Reshaping a nanobody against an acylphosphatase

The starting design is a nanobody that sits against an acylphosphatase from Chitinophagaceae, using both its CDR loops and its framework. No experimental data stand behind the structures or outcomes here; all are predictions. Residues are numbered sequentially along each chain.

Target sequence: MPTQEWTISGRVQGVFYRASARQKAETLGLTGWVKNLPDGSVRLRATGPDGALAAMEAWCKVGPPGARVTEMQAQMLPEEQFDGFQIIR

Starting nanobody: QVQLQESGGGLVQAGGSLRLSCAASGRTYSISAVGWFRKAPGKEREFVAAILLSSGITYYADSVKGRFAFSRDNAKNTVYLQMNSLKPEDTAVYYCVALGGSLYYSGRDYEDEYWGQGTQVTVSS

Structure prediction before any mutation:
């Protein structure tokens, strides 16, 4: 199954973006992780079917109610396997 | 380094009210936001509400807007969620979540999430 990474910029830290992303990813059956970056952005890496990854990307552009997404970069990665979906440091 | 204790859950009839409490202890000075998530049987956990502590700004899921409201007691490090006009669909375990950060010198480099154990809310018709 493909692995994709997103880096999301804007007001995305301190607004429960990571907790909401984990919830969305689990609903979609994705495995991977999400973390805060020192520059104020959030990075998310997920493995799953193309349809689930597309739905996750669409969600990432919006985020939870307190988020304001201003930019998102996406890249396809070599397949990586994960144990569940984790918030990491 | 932050512990959360929820209280105030229980059984209530539709249309009734409950007030949830989330009391924080430990390194509470680093807490920047408090929120609530809920997990109903057969459903995924969902965002309910959040308050940003420095600004006082609140956010609510559409399903609870106008019915749920935050208040807080800073002296007790406690945030309250007033839940009015409760519906059977609000039945869930409610979890308090706090965002706390590493405060080194001039700011936060990252934030940790601290979760409570949950409190059951049951709304009967």
């Amino acid at each position: 199954m493909p692995t994709q990474e997103w880096t999301i910029s804007g007001r995305v830290q301190g607004v429960f973006y990571r907790a909401s992303a984990r919830q969305k990813a689990e609903t979609l059956g994705l495995t991977g992780w999400v973390k805060n970056l020192p520059d104020g952005s959030v990075r998310l890496r997920a493995t799953g079917p193309d349809g689930a990854l597309a739905a996750m990307e669409a969600w990432c552009k919006v985020g939870p109610p307190g988020a304001r997404v201003t930019e998102m970069q996406a890249q396809m990665l070599p397949e990586e396997q994960f144990d569940g979906f984790q918030i990491i440091r | 380094q932050v512990q959360l204790q929820e209280s105030g859950g229980g059984l209530v009839q539709a249309g009734g009210s409950l007030r949830l409490s989330c009391a924080a202890s430990g390194r509470t000075y680093s807490i920047s936001a408090v929120g609530w998530f809920r997990k109903a049987p057969g459903k995924e956990r969902e965002f309910v509400a959040a308050i940003l502590l420095s600004s006082g700004i609140t956010y609510y899921a559409d399903s609870v807007k106008g019915r749920f409201a935050f208040s807080r007691d800073n002296a007790k490090n406690t945030v309250y969620l007033q839940m009015n006009s409760l519906k059977p669909e609000d039945t869930a375990v409610y979890y308090c979540v706090a965002l706390g950060g590493s405060l080194y010198y001039s700011g936060r480099d990252y934030e940790d999430e601290y979760w409570g154990q949950g409190t059951q809310v049951t709304v009967s018709s």

The binder's A33, F37, A50, V97 and L99 gather around F16, on a target loop. Binder F47 and Y59 rest against target P65, framework residues reach the helix carrying target Q23 and T27, and CDR3 meets target G14, R18, A19 and R89. Each variant is built on the best design so far, the incumbent, and compared with it.

The first variant is G101L+Y104H, at CDR3 positions with no steady hold on the target. Following these replacements, the binder is predicted to bind more tightly, and the variant becomes the incumbent. Neither new side chain makes a lasting contact, so the contacts don't explain the gain, and neither replacement can be credited alone.

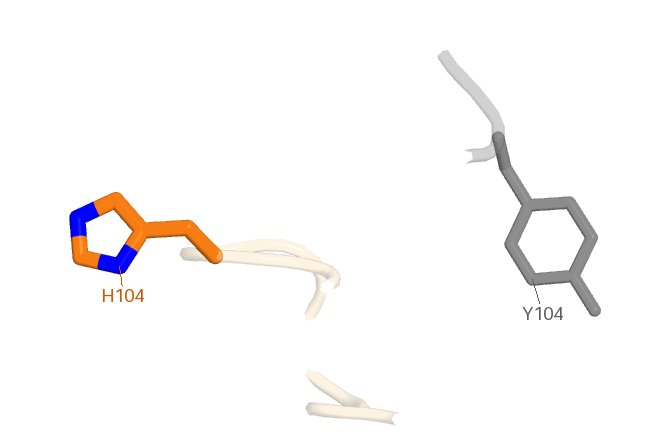
Y104H, with the old binder laid onto the new pose and no target residue close enough to draw; close-ups show old side chains in gray, new ones in orange and target residues in blue. Throughout, dashed lines are the polar contacts of just the one model drawn; the text follows the consensus of the predictions, so the two can differ.

D112F replaces the CDR3 aspartate that forms a salt bridge with target R89. The predicted effect is a large loss of binding. Phenylalanine still lies against R89, but a neutral ring is probably a poor substitute for a negative charge beside arginine.

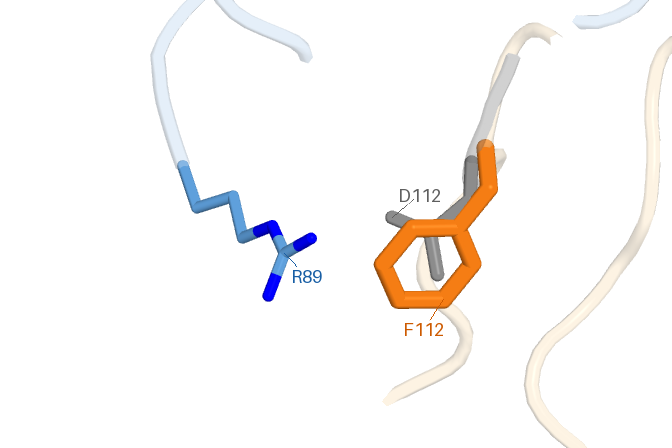
D112F beside target R89.

D109E lengthens an acidic CDR3 side chain that has no steady target contact. Relative to the incumbent, it makes the predicted interaction stronger, and it is carried forward. The glutamate finds no steady partner either, leaving the benefit unexplained.

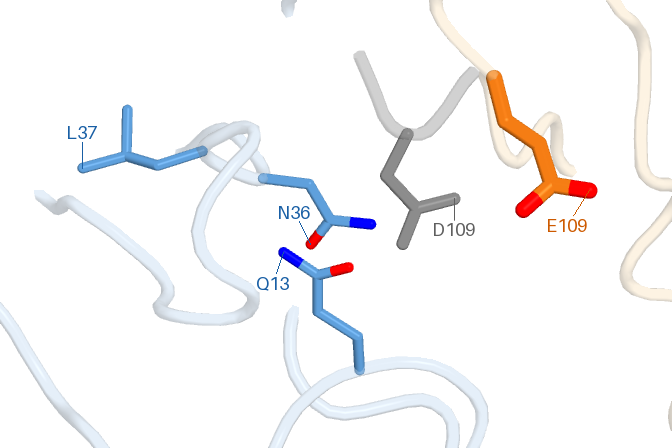
D109E with target Q13, N36 and L37.

A33F puts a ring in place of the CDR1 alanine that touches target F16. Next to the incumbent, this variant is predicted to bind far worse. It yields no reliable pose, plausibly because the space beside F16 cannot hold another ring.

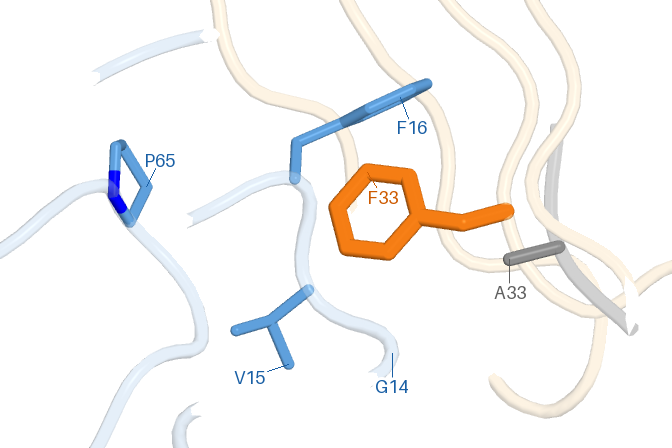
A33F with target G14, V15, F16 and P65.

D112N swaps the aspartate paired with target R89 for its neutral amide. Here the model expects binding to fall sharply. N112 has no steady contact, and the pose shifts. Binder Y59 gains a hydrogen bond to the target's V15 backbone, but binder R45 leaves target Q23, and binder S102 and E113 lose hydrogen bonds to target R89 and the A19 backbone. Since asparagine nearly matches aspartate in shape, both replacements at 112 point to charge as the missing ingredient.

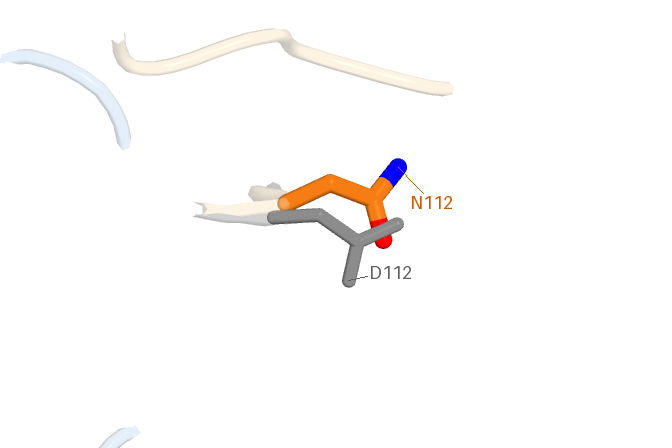
D112N, with the old binder laid onto the new pose and no target residue close enough to draw.

S102R changes the CDR3 serine that hydrogen-bonds to target R89 in the incumbent. With this replacement, the binder is expected to bind much less tightly. No dependable pose emerges. A long, positive side chain likely crowds or repels the target's arginine.

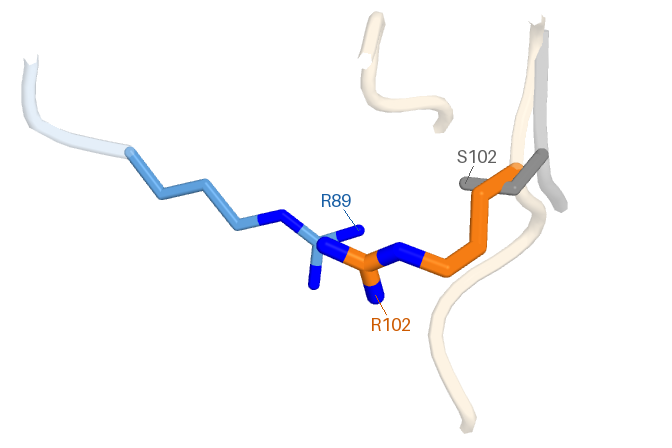
S102R beside target R89, with the variant laid onto the earlier design's pose.

A33N tries a polar side chain where alanine meets target F16. It is worth a look because it severely impairs predicted binding. The asparagine still touches F16 and even adds a hydrogen bond to the target's G14 backbone. That bond may not repay the cost of fitting a larger, polar group into a snug, greasy spot.

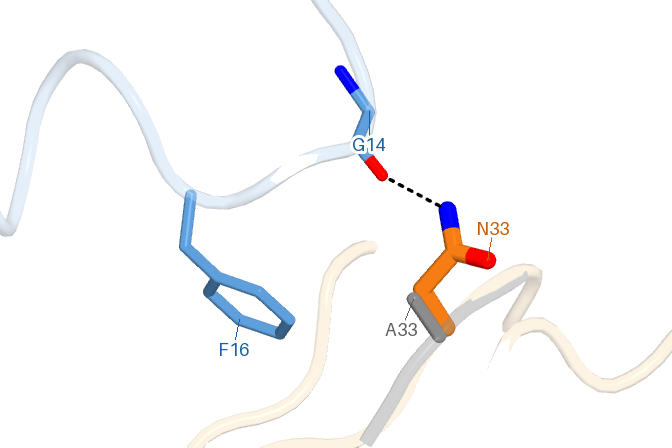
A33N with target G14 and F16.

E111N alters a well-connected CDR3 glutamate. In the incumbent, E111 hydrogen-bonds to the target's G14 backbone and N36, and holds target R18 through both a backbone hydrogen bond and a salt bridge. The replacement makes the modelled interaction far weaker. The variant has no trustworthy pose, perhaps because asparagine gives up both charge and reach.

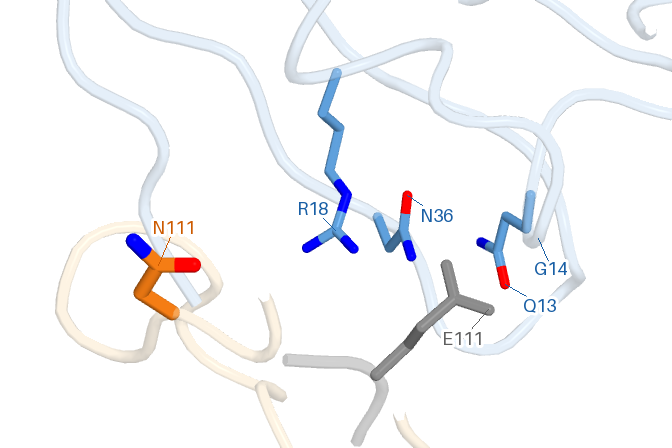
E111N with target Q13, G14, R18 and N36, the variant laid onto the earlier design's pose.

A33G removes the methyl group that rests on target F16. Next to the incumbent, this variant is computed to bind much worse. Glycine only grazes F16, and binder F37 loses its contact with that ring too. Together, the replacements at 33 suggest that alanine fills a small nonpolar gap: phenylalanine is too big, asparagine too big or too polar, and glycine too small.

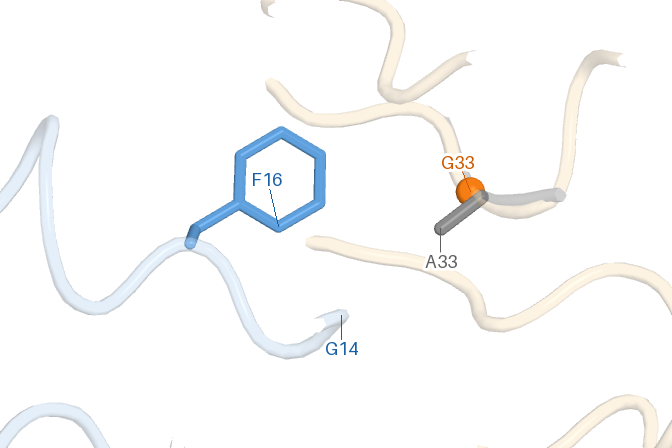
A33G with target G14 and F16.

I31L+L99G combines a CDR1 position lacking steady target contact with the CDR3 leucine that lies against target G14 and F16. For this pair, the model expects binding to drop steeply. No pose can be assigned with confidence. Stripping leucine's nonpolar bulk from F16 is the likelier cause, though the replacements are not tested separately.

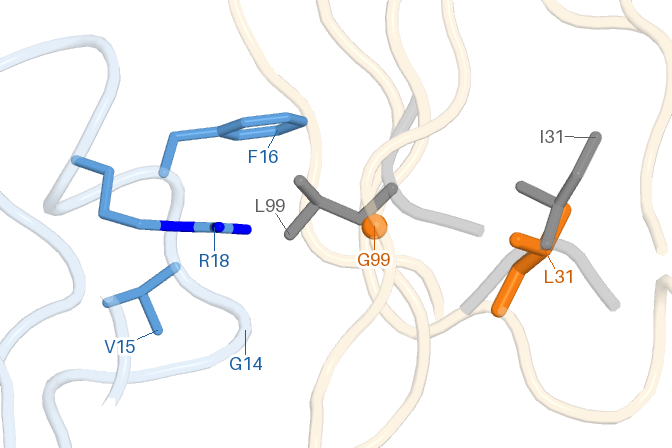
L99G+I31L with target G14, V15, F16 and R18.

A50W+V97D changes a CDR2 alanine and a CDR3 valine, both in contact with target F16. Following these replacements, the binder is predicted to bind far less tightly. Its placement on the target becomes uncertain. Tryptophan may overfill the pocket, and aspartate may bury a charge beside the ring; either could be enough.

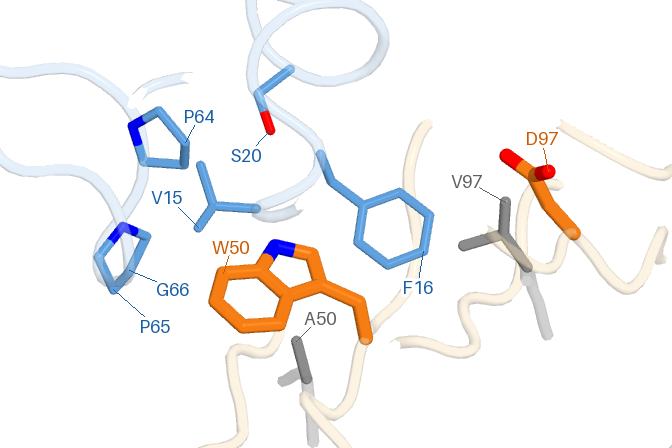
A50W+V97D with target V15, F16, S20, P64, P65 and G66.

E111D shortens the glutamate linking target G14, R18 and N36 while keeping its charge. It merits a look because it greatly impairs predicted binding. As with asparagine, no reliable pose results. Charge alone is apparently insufficient, and the shorter side chain shared by both variants suggests that glutamate's reach matters.

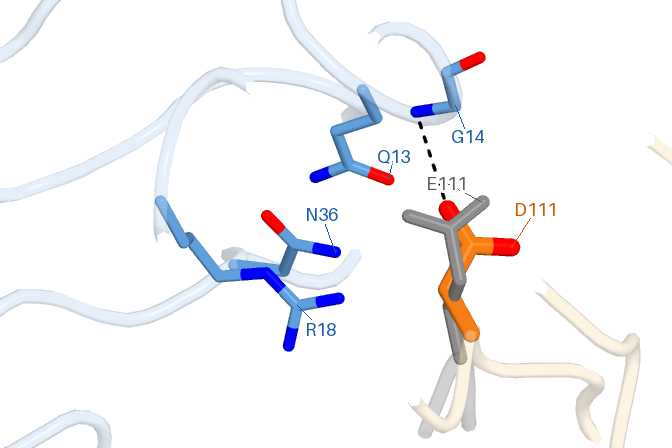
E111D with target Q13, G14, R18 and N36.

G100S adds a small side chain to a CDR3 glycine with no steady target contact. Relative to the incumbent, it makes the predicted interaction stronger, and it is kept. Serine makes no lasting contact either. It might restrain the loop, but the contacts offer no explanation.

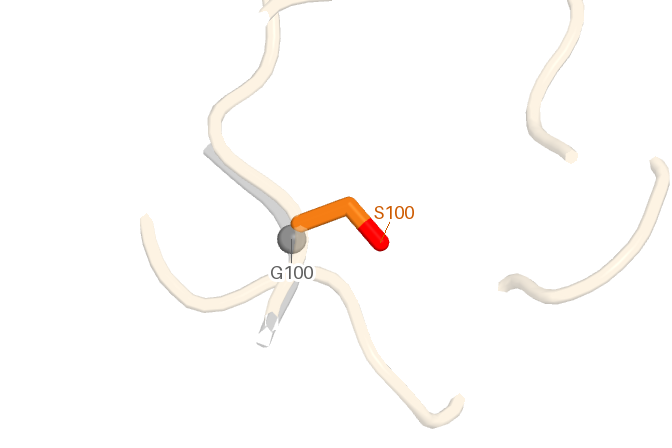
G100S, with no target residue close enough to draw.

Y59F+E113M removes the hydroxyl from the CDR2 tyrosine lying on target P65 and G66, and replaces the CDR3 glutamate that touches target A19 and hydrogen-bonds to its backbone. Next to the incumbent, the variant is predicted to bind worse. F59 keeps the tyrosine's contacts, while M113 nestles against target R18, A19 and I87 without the hydrogen bond. Losing that bond may outweigh the extra packing, though the missing hydroxyl could also contribute.

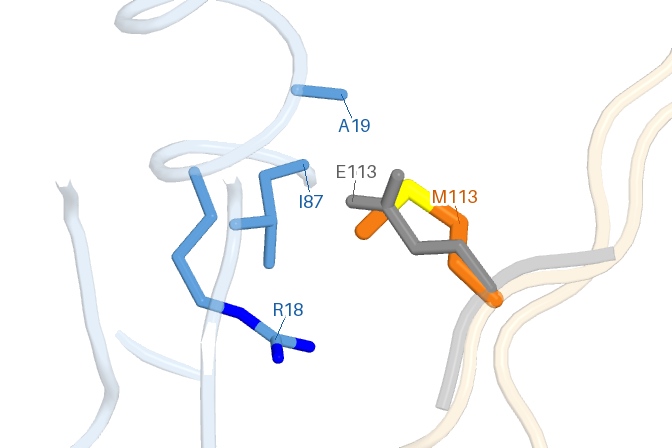
E113M with target R18, A19 and I87.

S100G+H104Y restores the starting residues at CDR3 positions where neither serine nor histidine steadily touches the target. For this pair, the model expects binding to fall. G100 makes no steady contact, and Y104 only brushes target R89. Elsewhere, binder F47 loses touch with target F16, while binder E44 loses its hydrogen bond to target T27 and sits near the like-charged target E26. These loop positions may therefore influence how the framework seats, although their effects aren't separated here.

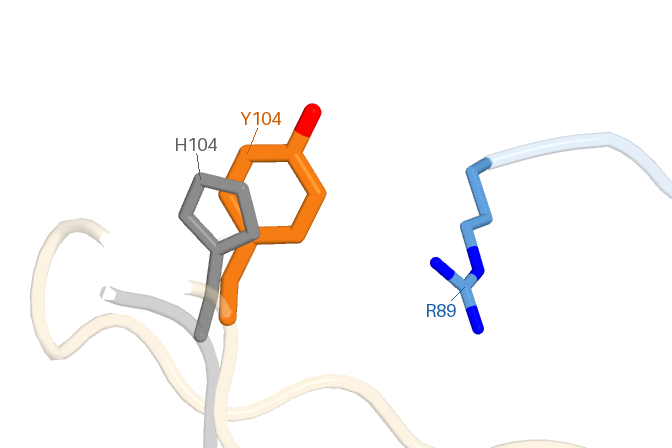
H104Y beside target R89.

Y59R puts arginine in place of the ring resting on target P65 and G66. Following this replacement, the binder is expected to bind much less tightly. No convincing pose is found. Tyrosine and phenylalanine both cover this patch, so it probably suits a flat ring, and nearby target R11 may repel a positive charge.

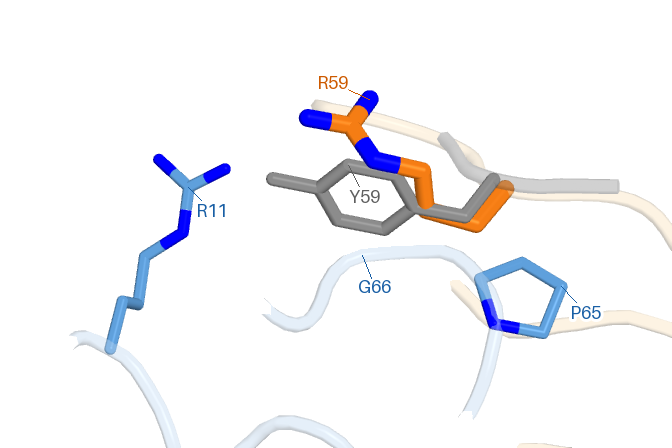
Y59R with target R11, P65 and G66.

The best design overall carries G100S+G101L+Y104H+D109E. It is predicted to bind far better than the start, with a confidently modelled interface, although none of its new side chains steadily touches the target.

Final nanobody: QVQLQESGGGLVQAGGSLRLSCAASGRTYSISAVGWFRKAPGKEREFVAAILLSSGITYYADSVKGRFAFSRDNAKNTVYLQMNSLKPEDTAVYYCVALSLSLHYSGREYEDEYWGQGTQVTVSS

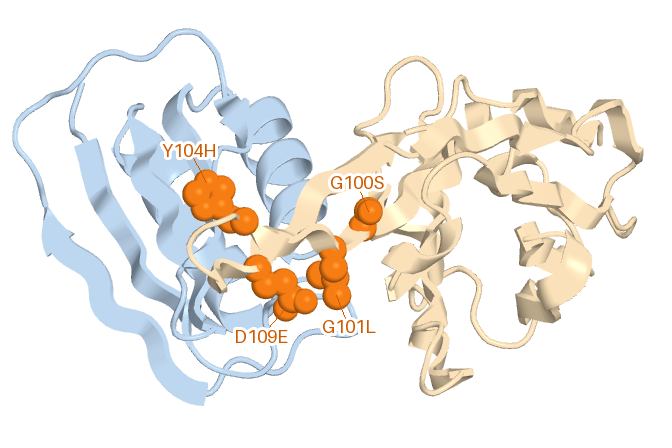
The whole final complex, with the target pale blue, the binder pale orange and side chains that differ from the start as orange spheres.

The predictions favor a close, nonpolar fit around target F16, supplied by binder A33, F37, F47, A50, V97 and L99. Position 33 prefers alanine to every alternative tried, while the evidence for 50, 97 and 99 comes from paired replacements. Around that core, they favor glutamate at binder 111 for target G14, R18 and N36, and aspartate at 112 with serine at 102 for target R89. An aromatic ring at binder 59 appears to suit target P65 and G66, and binder E113 supplies a hydrogen bond to the target's A19 backbone.

The changes to avoid are crowding, hollowing out or adding polarity to the F16 pocket, shortening E111, neutralizing D112, and placing arginine at 59 or 102. The predicted gains come from keeping those contacts and adjusting the CDR3 residues around them.